User: The target is a STAS/SEC14 domain-containing protein from Cytophagales.

Target sequence: MVTTKVFQEDYCEVTEGSNGIIYARWSGFLKPEQVRKGCSVITEHATKNKITVHLSDHRNLKVLSKEVQEYLAKEWFPEVEKIGMKKIAALIAPDLFAKATVDKVNKDAHVGNLVIRTFESEDECIKWLLS

Starting binder: SRRALVNEIFRLAVGDEDAELSEKIQEELLSLYRDIVKDAEDEEDRNFYQDAVYDAMIEVAEEETGKDLSFADSPENRARVFKLMDELVEELEQ

Co-folded model of the target and the binder:
């Protein structure tokens, strides 16, 4: 698979795969402004290119603050649903605290038709996103 | 000890003085505190990352008990927890 780099910072890498998935790989403790920036890149690129499936790689994420959790669940997920996002796969490591904050976001998401699922394997993410 | 302080911080944050933490959970928390030391560039970063760890402790406790623990997250209690977190982070900087 070939990937095209869309955005690169120490905290977030956004790429588009030849398989039609937009990827985001997050690292560290994420500040609200870093999350907003990475998310804005994803939204803009997916809108322009009509991308409907997203893989969010959280394996190097530490934990999400409540402010970041609320932004994602209440603002960003509804926004990407409106532009046509259908599936988001959250790729997690088996870290208890990081997983708990990601699970909270997914549980609290204010979405109707957008489906969000958590996986521990990148291959399973891709398989589900393309099914 | 560092583990004793990790346990004290968790119990205070979630409002459960009898909470028992497995060794694995204690190691994950200690790793997060070490990551704060490593990653924070200034006091603003440190405070922000401590907020994130505090929120994570509440979320884990709520998932395990099925209860809303918002009563434990008062400004007064958060300030007490942060004082202990500051002590641990400063000790880890040594």
């Amino acid at each position: 698979m070939v990937t095209t780099k869309v955005f690169q910072e120490d905290y977030c890498e956004v790429t588009e795969g030849s398989n039609g998935i937009i990827y985001a790989r997050w690292s560290g403790f994420l500040k609200p402004e870093q999350v907003r920036k990475g998310c804005s890149v994803i939204t803009e690129h997916a809108t322009k290119n009509k991308i409907t499936v997203h893989l969010s790689d959280h394996r190097n994420l530490k934990v999400l603050s409540k402010e970041v959790q609320e932004y994602l669940a209440k603002e960003w997920f509804p926004e990407v649903e409106k532009i046509g996002m259908k599936k988001i796969a959250a790729l997690i490591a088996p870290d208890l605290f990081a997983k708990a904050t990601v699970d909270k976001v997914n549980k609290d998401a204010h979405v109707g038709n957008l489906v969000i699922r958590t996986f521990e394997s990148e291959d399973e993410c891709i398989k589900w996103l393309l099914s | 000890s560092r583990r004793a302080l990790v346990n004290e911080i968790f119990r205070l944050a979630v409002g459960d003085e009898d909470a028992e933490l497995s060794e694995k959970i204690q190691e994950e928390l200690l790793s997060l505190y070490r990551d704060i030391v490593k990653d924070a560039e200034d006091e603003e970063d440190r405070n922000f990352y401590q907020d994130a760890v505090y929120d994570a402790m509440i979320e884990v406790a709520e998932e395990e008990t099925g209860k809303d623990l918002s009563f434990a997250d008062s400004p007064e209690n958060r300030a007490r927890v942060f004082k202990l977190m500051d002590e641990l982070v400063e000790e880890l900087e040594q």

Model: All structures and binding outcomes here are computed predictions, not measurements.

User: The first trial changes the binder's E to D at position 59, where E59 rests against the target's A100 and K104. What is the net effect on binding?

Model: A predicted gain, so this becomes the running best. D59 keeps both contacts, adds the target's T101 and hydrogen-bonds to its Q69, while binder E62 gains a salt bridge with K104. The shorter side chain probably fits this spot more snugly.

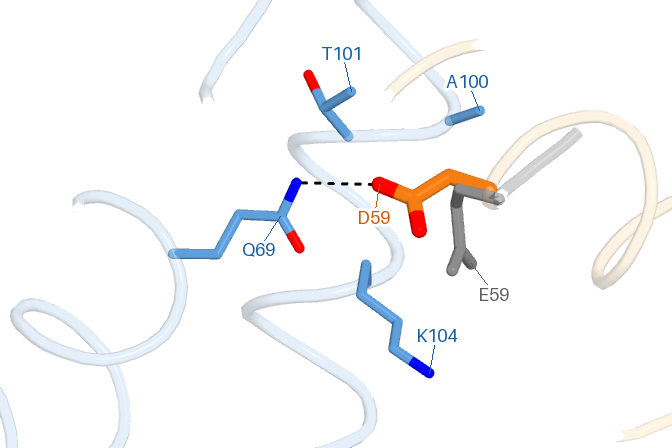
E to D at position 59 beside target Q69, A100, T101 and K104, with the old side chain gray, the new one orange and the target blue. Dashes in these pictures mark polar contacts in a single prediction; some don't hold up in repeat predictions, and the text doesn't count them.

User: Next come N to Q at position 7, G to Q at 15 and D to E at 59. Only D59 touches the target, at Q69, A100, T101 and K104. Any binding benefit?

Model: None; it's a predicted liability. Neither glutamine makes steady contact, and E59 loses A100 and T101. Undoing the earlier change is the likely cause.

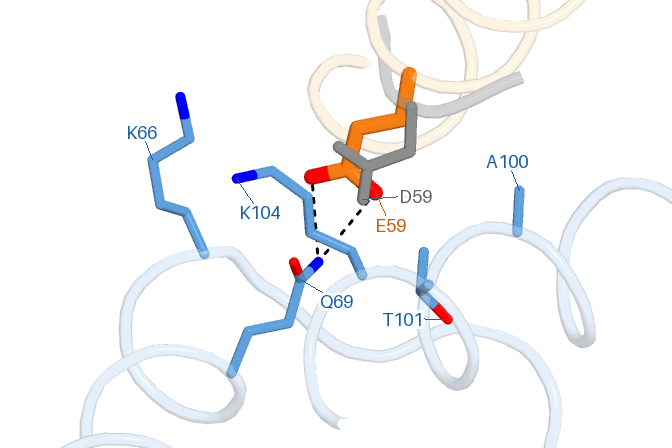
D to E at position 59, with target Q69, A100, T101 and K104.

User: Would I regret ordering I to V at position 36, A to N at 56 and V to I at 60? I36 touches target F29, A56 touches V63 and F97, and V60 touches F97 and A100.

Model: Probably; predicted binding gets much worse. V36 keeps F29, and N56 adds hydrogen bonds to T101 and the L64 backbone, but I60 and D59 both lose A100. Extra bulk at 56 and 60 may disturb a tight fit.

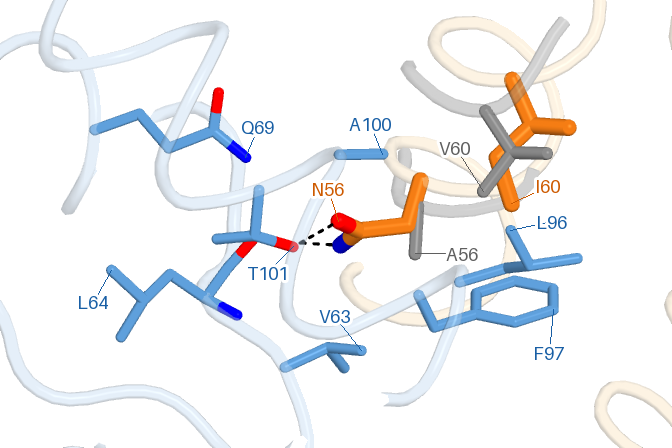
A to N at position 56 and V to I at 60, with target V63, L64, F97, A100 and T101.

User: Consider K to L at position 24, I to F at 25 and E to Y at 28. All three touch target L96, with E28 hydrogen-bonding to its backbone. I25 and E28 also meet F97, and E28 meets D95. How is the thermodynamic favourability of binding affected?

Model: It drops sharply in the prediction. All three let go of L96, and Y28 bonds to the target's K62 backbone instead. Losing the hold on L96 plausibly outweighs the added hydrophobic surface.

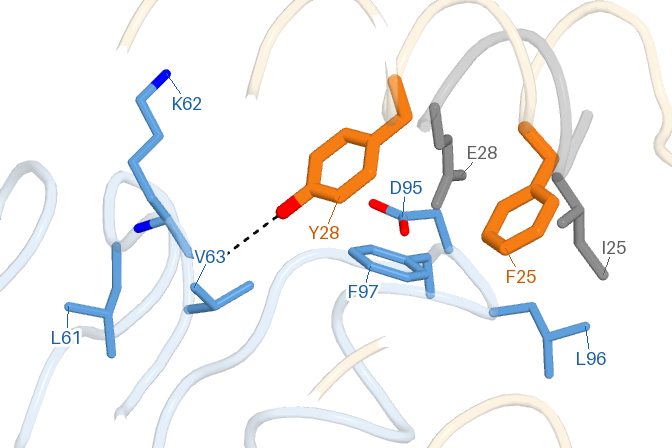
E to Y at position 28 and I to F at 25, with target K62, D95, L96 and F97.

User: Now E to Y at position 28, D to T at 55 and V to L at 60. E28 bonds to the target's L96 backbone, D55 to its K66 backbone, and V60 touches F97 and A100. True or false: this would outperform the running best.

Model: False, it is predicted to underperform badly. Y28 again turns to K62, T55 touches K66 without the bond, and L60 trades A100 for L96. Giving up both original hydrogen bonds may explain it.

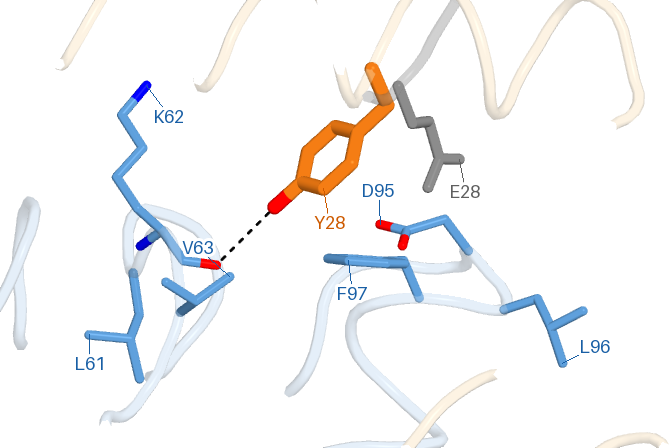
E to Y at position 28, with target K62, D95, L96 and F97.

User: Take L to S at position 29, L to I at 32 and E to L at 63. L29 touches target F97, L32 spans F29, K62, V63 and F97, and E63 salt-bridges to K99 near D103. A weaker or stronger partner?

Model: Much weaker, the prediction suggests. S29 only grazes F97, I32 loses K62 and V63, and L63 meets A100 and D103 without the salt bridge. Thinner cover over the hydrophobic patch is a likely cost.

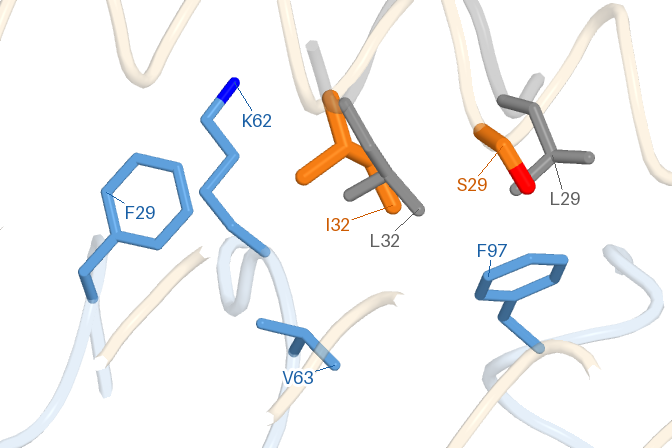
L to I at position 32 and L to S at 29, with target F29, K62, V63 and F97.

User: What is the net effect of L to R at position 32, I to L at 36 and D to Y at 59? L32 covers that patch, I36 touches target F29, and D59 meets Q69, A100, T101 and K104.

Model: A large predicted loss. R32 gains a salt bridge to D95 and a bond to the K62 backbone but abandons the patch. L36 keeps F29, while Y59 keeps only K104. The new polar contacts apparently cannot replace the lost packing.

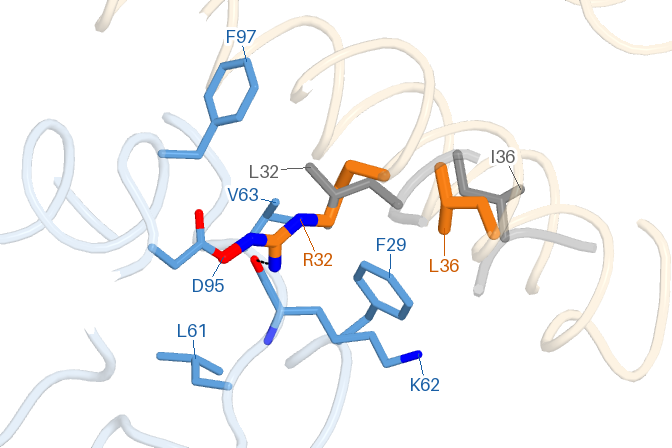
L to R at position 32 and I to L at 36, with target F29, K62, V63, D95 and F97.

User: Any benefit from E to P at position 63 alone? E63 pairs with target K99 but lies near the like-charged D103.

Model: No, predicted binding suffers. P63 has no steady contact, so the salt bridge goes along with the repulsion. Proline may also distort the helix.

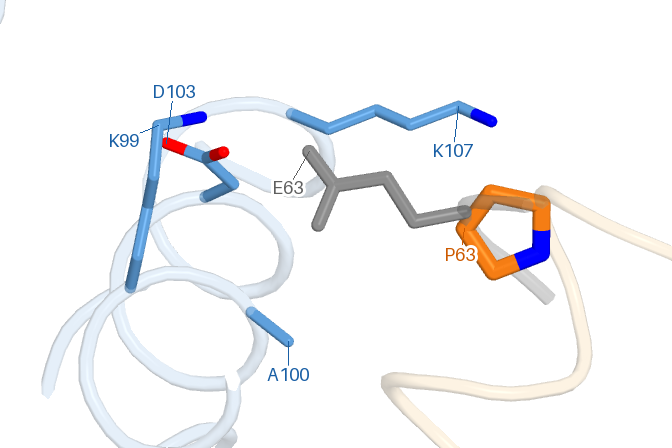
E to P at position 63, with target K99, A100 and D103.

User: Would I regret Y to F at position 54, D to N at 55 and D to L at 59? Y54 has no steady contact, D55 bonds to the target's K66 backbone, and D59 meets Q69, A100, T101 and K104.

Model: No, predicted binding improves, and all three carry forward. F54 stays out of contact, N55 takes over the Q69 hydrogen bond, and L59 lies against A100, T101 and K104. Binder M57 now reaches F97, and D73 salt-bridges to K66. Dividing polar and hydrophobic jobs between 55 and 59 may help, though neither change is isolated.

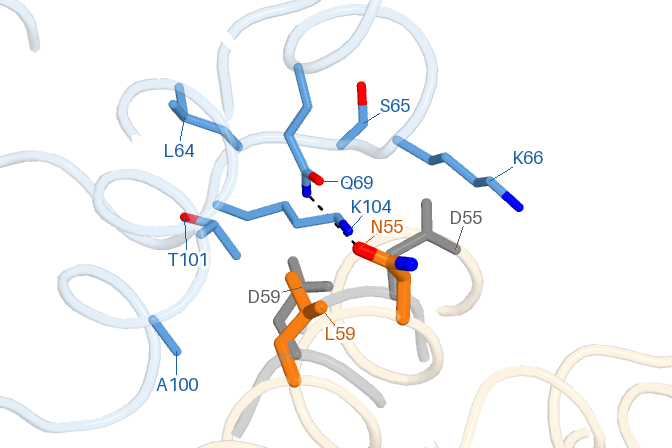
D to L at position 59 and D to N at 55, with target K66, Q69, A100, T101 and K104.

User: How does binding favourability respond to I to V at position 25, L to F at 29 and A to V at 56? I25 and L29 touch target F97, and A56 touches V63.

Model: It falls steeply in the model. V25 moves to L96, the new phenylalanine keeps F97, and V56 adds it. Binder K24 loses L96 and its bond to the P94 backbone. Crowding around F97 could be shifting the binder.

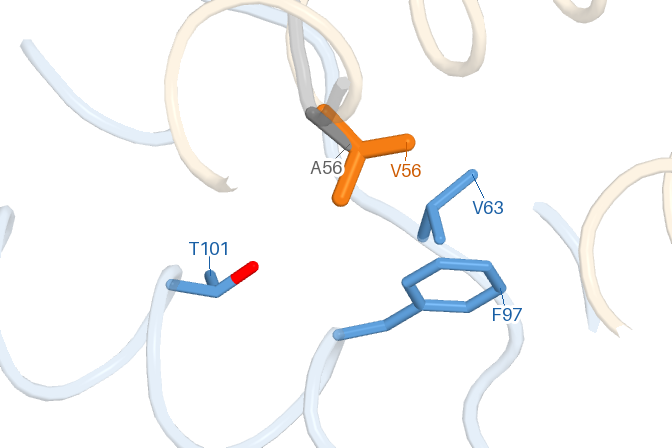
A to V at position 56, with target V63, F97 and T101.

User: True or false: L to Y at position 32, M to L at 57 and D to E at 73 would beat the running best. L32 covers the hydrophobic patch, M57 touches target F97, and D73 pairs with K66.

Model: False, it is expected to underperform. All three keep their partners, and Y32 adds hydrogen bonds to D95 and the V63 backbone. However, binder D35 packs less with K62 and I36 loses F29, perhaps displaced by the larger ring.

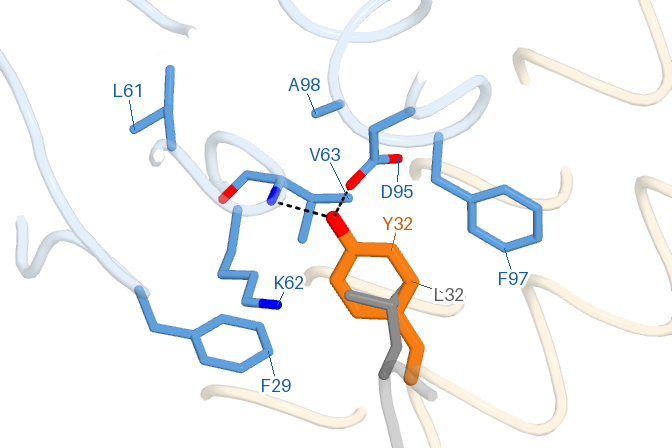
L to Y at position 32, with target F29, K62, V63, D95 and F97.

User: Weaker or stronger with E to H at position 28, Y to F at 49 and E to Q at 63? E28 bonds to the target's L96 backbone beside D95, Y49 touches F29, and E63 meets A100 near D103.

Model: Weaker, by the prediction. H28 keeps its bond and adds one to D95, F49 adds K31, and Q63 hardly makes contact. The K24 bond to P94 and the D73 salt bridge disappear, but the contacts single out no culprit.

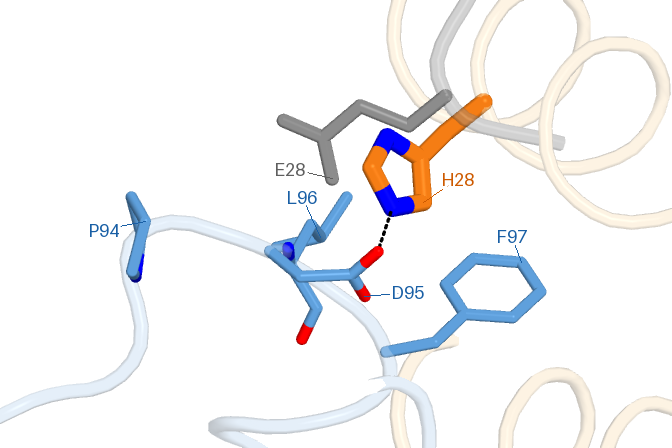
E to H at position 28, with target P94, D95, L96 and F97.

User: What is the net effect of just E to T at position 28, where E28 touches target D95, L96 and F97?

Model: A predicted loss. T28 touches only F97, and binder K24 loses its bond to P94. The lost hold on this edge, including the L96 backbone bond, seems to outweigh relieving the repulsion from D95.

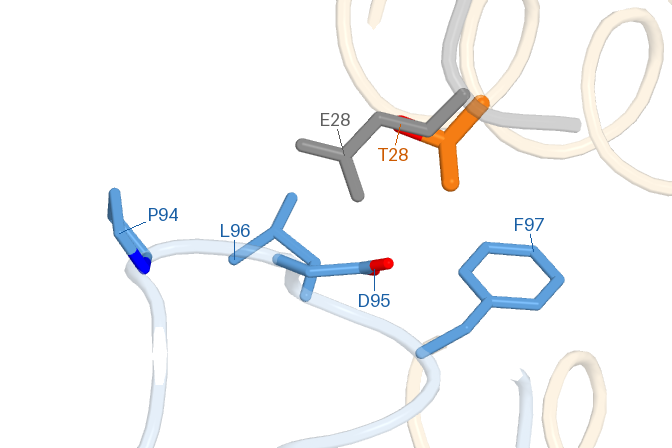
E to T at position 28, with target P94, D95, L96 and F97.

User: Any benefit from L to R at position 5, E to D at 28 and M to Q at 85? Only E28 contacts the target, at D95, L96 and F97.

Model: Yes, a predicted benefit, making this the running best. D28 keeps the L96 backbone bond, binder F10 now reaches F97, and R5 and Q85 make no steady contact. The shorter acid may let the binder settle closer, though the other changes could contribute indirectly.

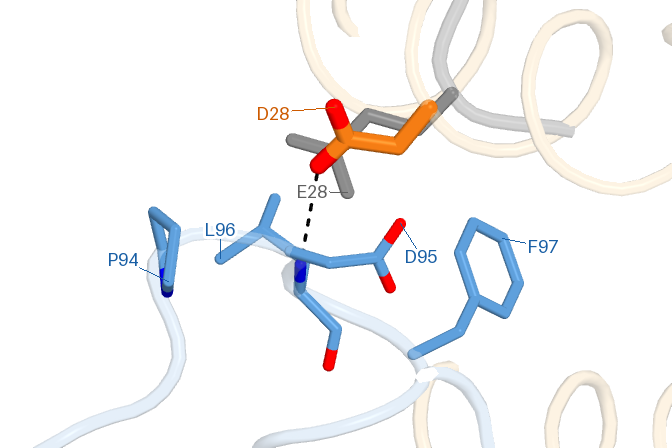
E to D at position 28, with target P94, D95, L96 and F97.

User: Would I regret D to S at position 28, D to M at 35 and I to M at 36? D28 bonds to the target's L96 backbone, D35 salt-bridges to K62, and both D35 and I36 touch F29.

Model: Probably; predicted binding worsens. S28 keeps only F97, M35 touches K62 without the charge pairing, and neither methionine holds F29. Any of these losses could matter.

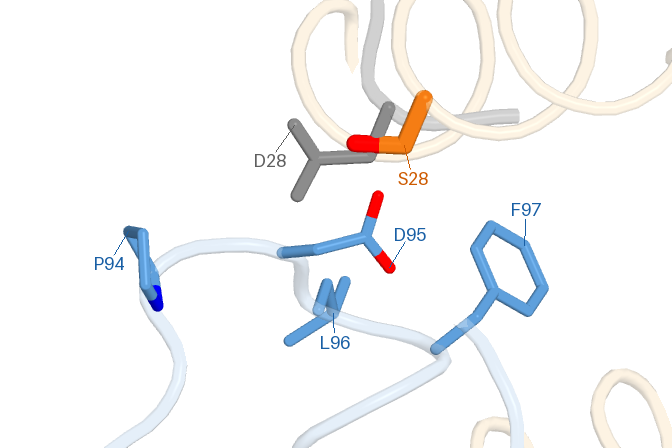
D to S at position 28, with target P94, D95, L96 and F97.

User: How is binding favourability affected by D to H at position 45, A to V at 52 and E to I at 63? D45 salt-bridges to target K31, A52 touches S65, and E63 meets A100 and D103.

Model: It is predicted to go far down. H45 touches K31 without the salt bridge, and I63 keeps only A100. V52 adds F29 and V63, while binder L32 and D35 lose F29, suggesting that valine wedges them away.

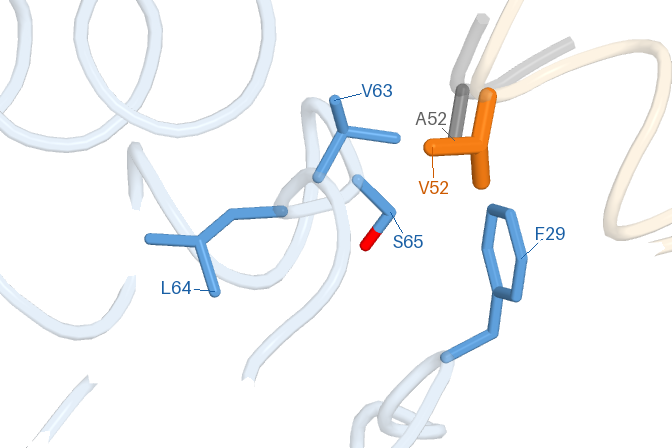
A to V at position 52, with target F29, V63, L64 and S65.

User: Which design is best overall, and what does this target want?

Model: The design from trial 14, with a confidently modelled interface and far better predicted binding than the start. It carries R5, D28, F54, N55, L59 and Q85.

Final binder: SRRARVNEIFRLAVGDEDAELSEKIQEDLLSLYRDIVKDAEDEEDRNFYQDAVFNAMILVAEEETGKDLSFADSPENRARVFKLQDELVEELEQ

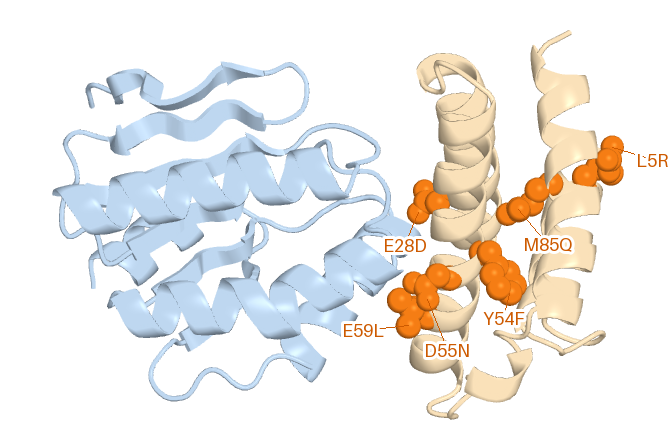
The final complex, with the target pale blue, the binder pale orange and side chains that differ from the start as orange spheres.

The predictions favor close hydrophobic cover of the target's F97, V63 and F29, supplied by binder F10, I25, L29, L32, I36, Y49, M57 and V60, with small alanines at 52 and 56. Binder L59 suits the target's A100, T101 and K104, with N55 bonding to Q69.

At the rim, they favor an acid at 28 bonding to the target's L96 backbone, K24 bonding to its P94 backbone, and acids at 35, 45 and 73 facing its K62, K31 and K66.

They disfavor threonine at 28 and proline at 63, each tried alone. Less certainly, since the changes came in groups, they disfavor extra bulk at 32, 52, 56 and 60, tyrosine at 28 or 59, and trading hydrophobic packing for polar contacts.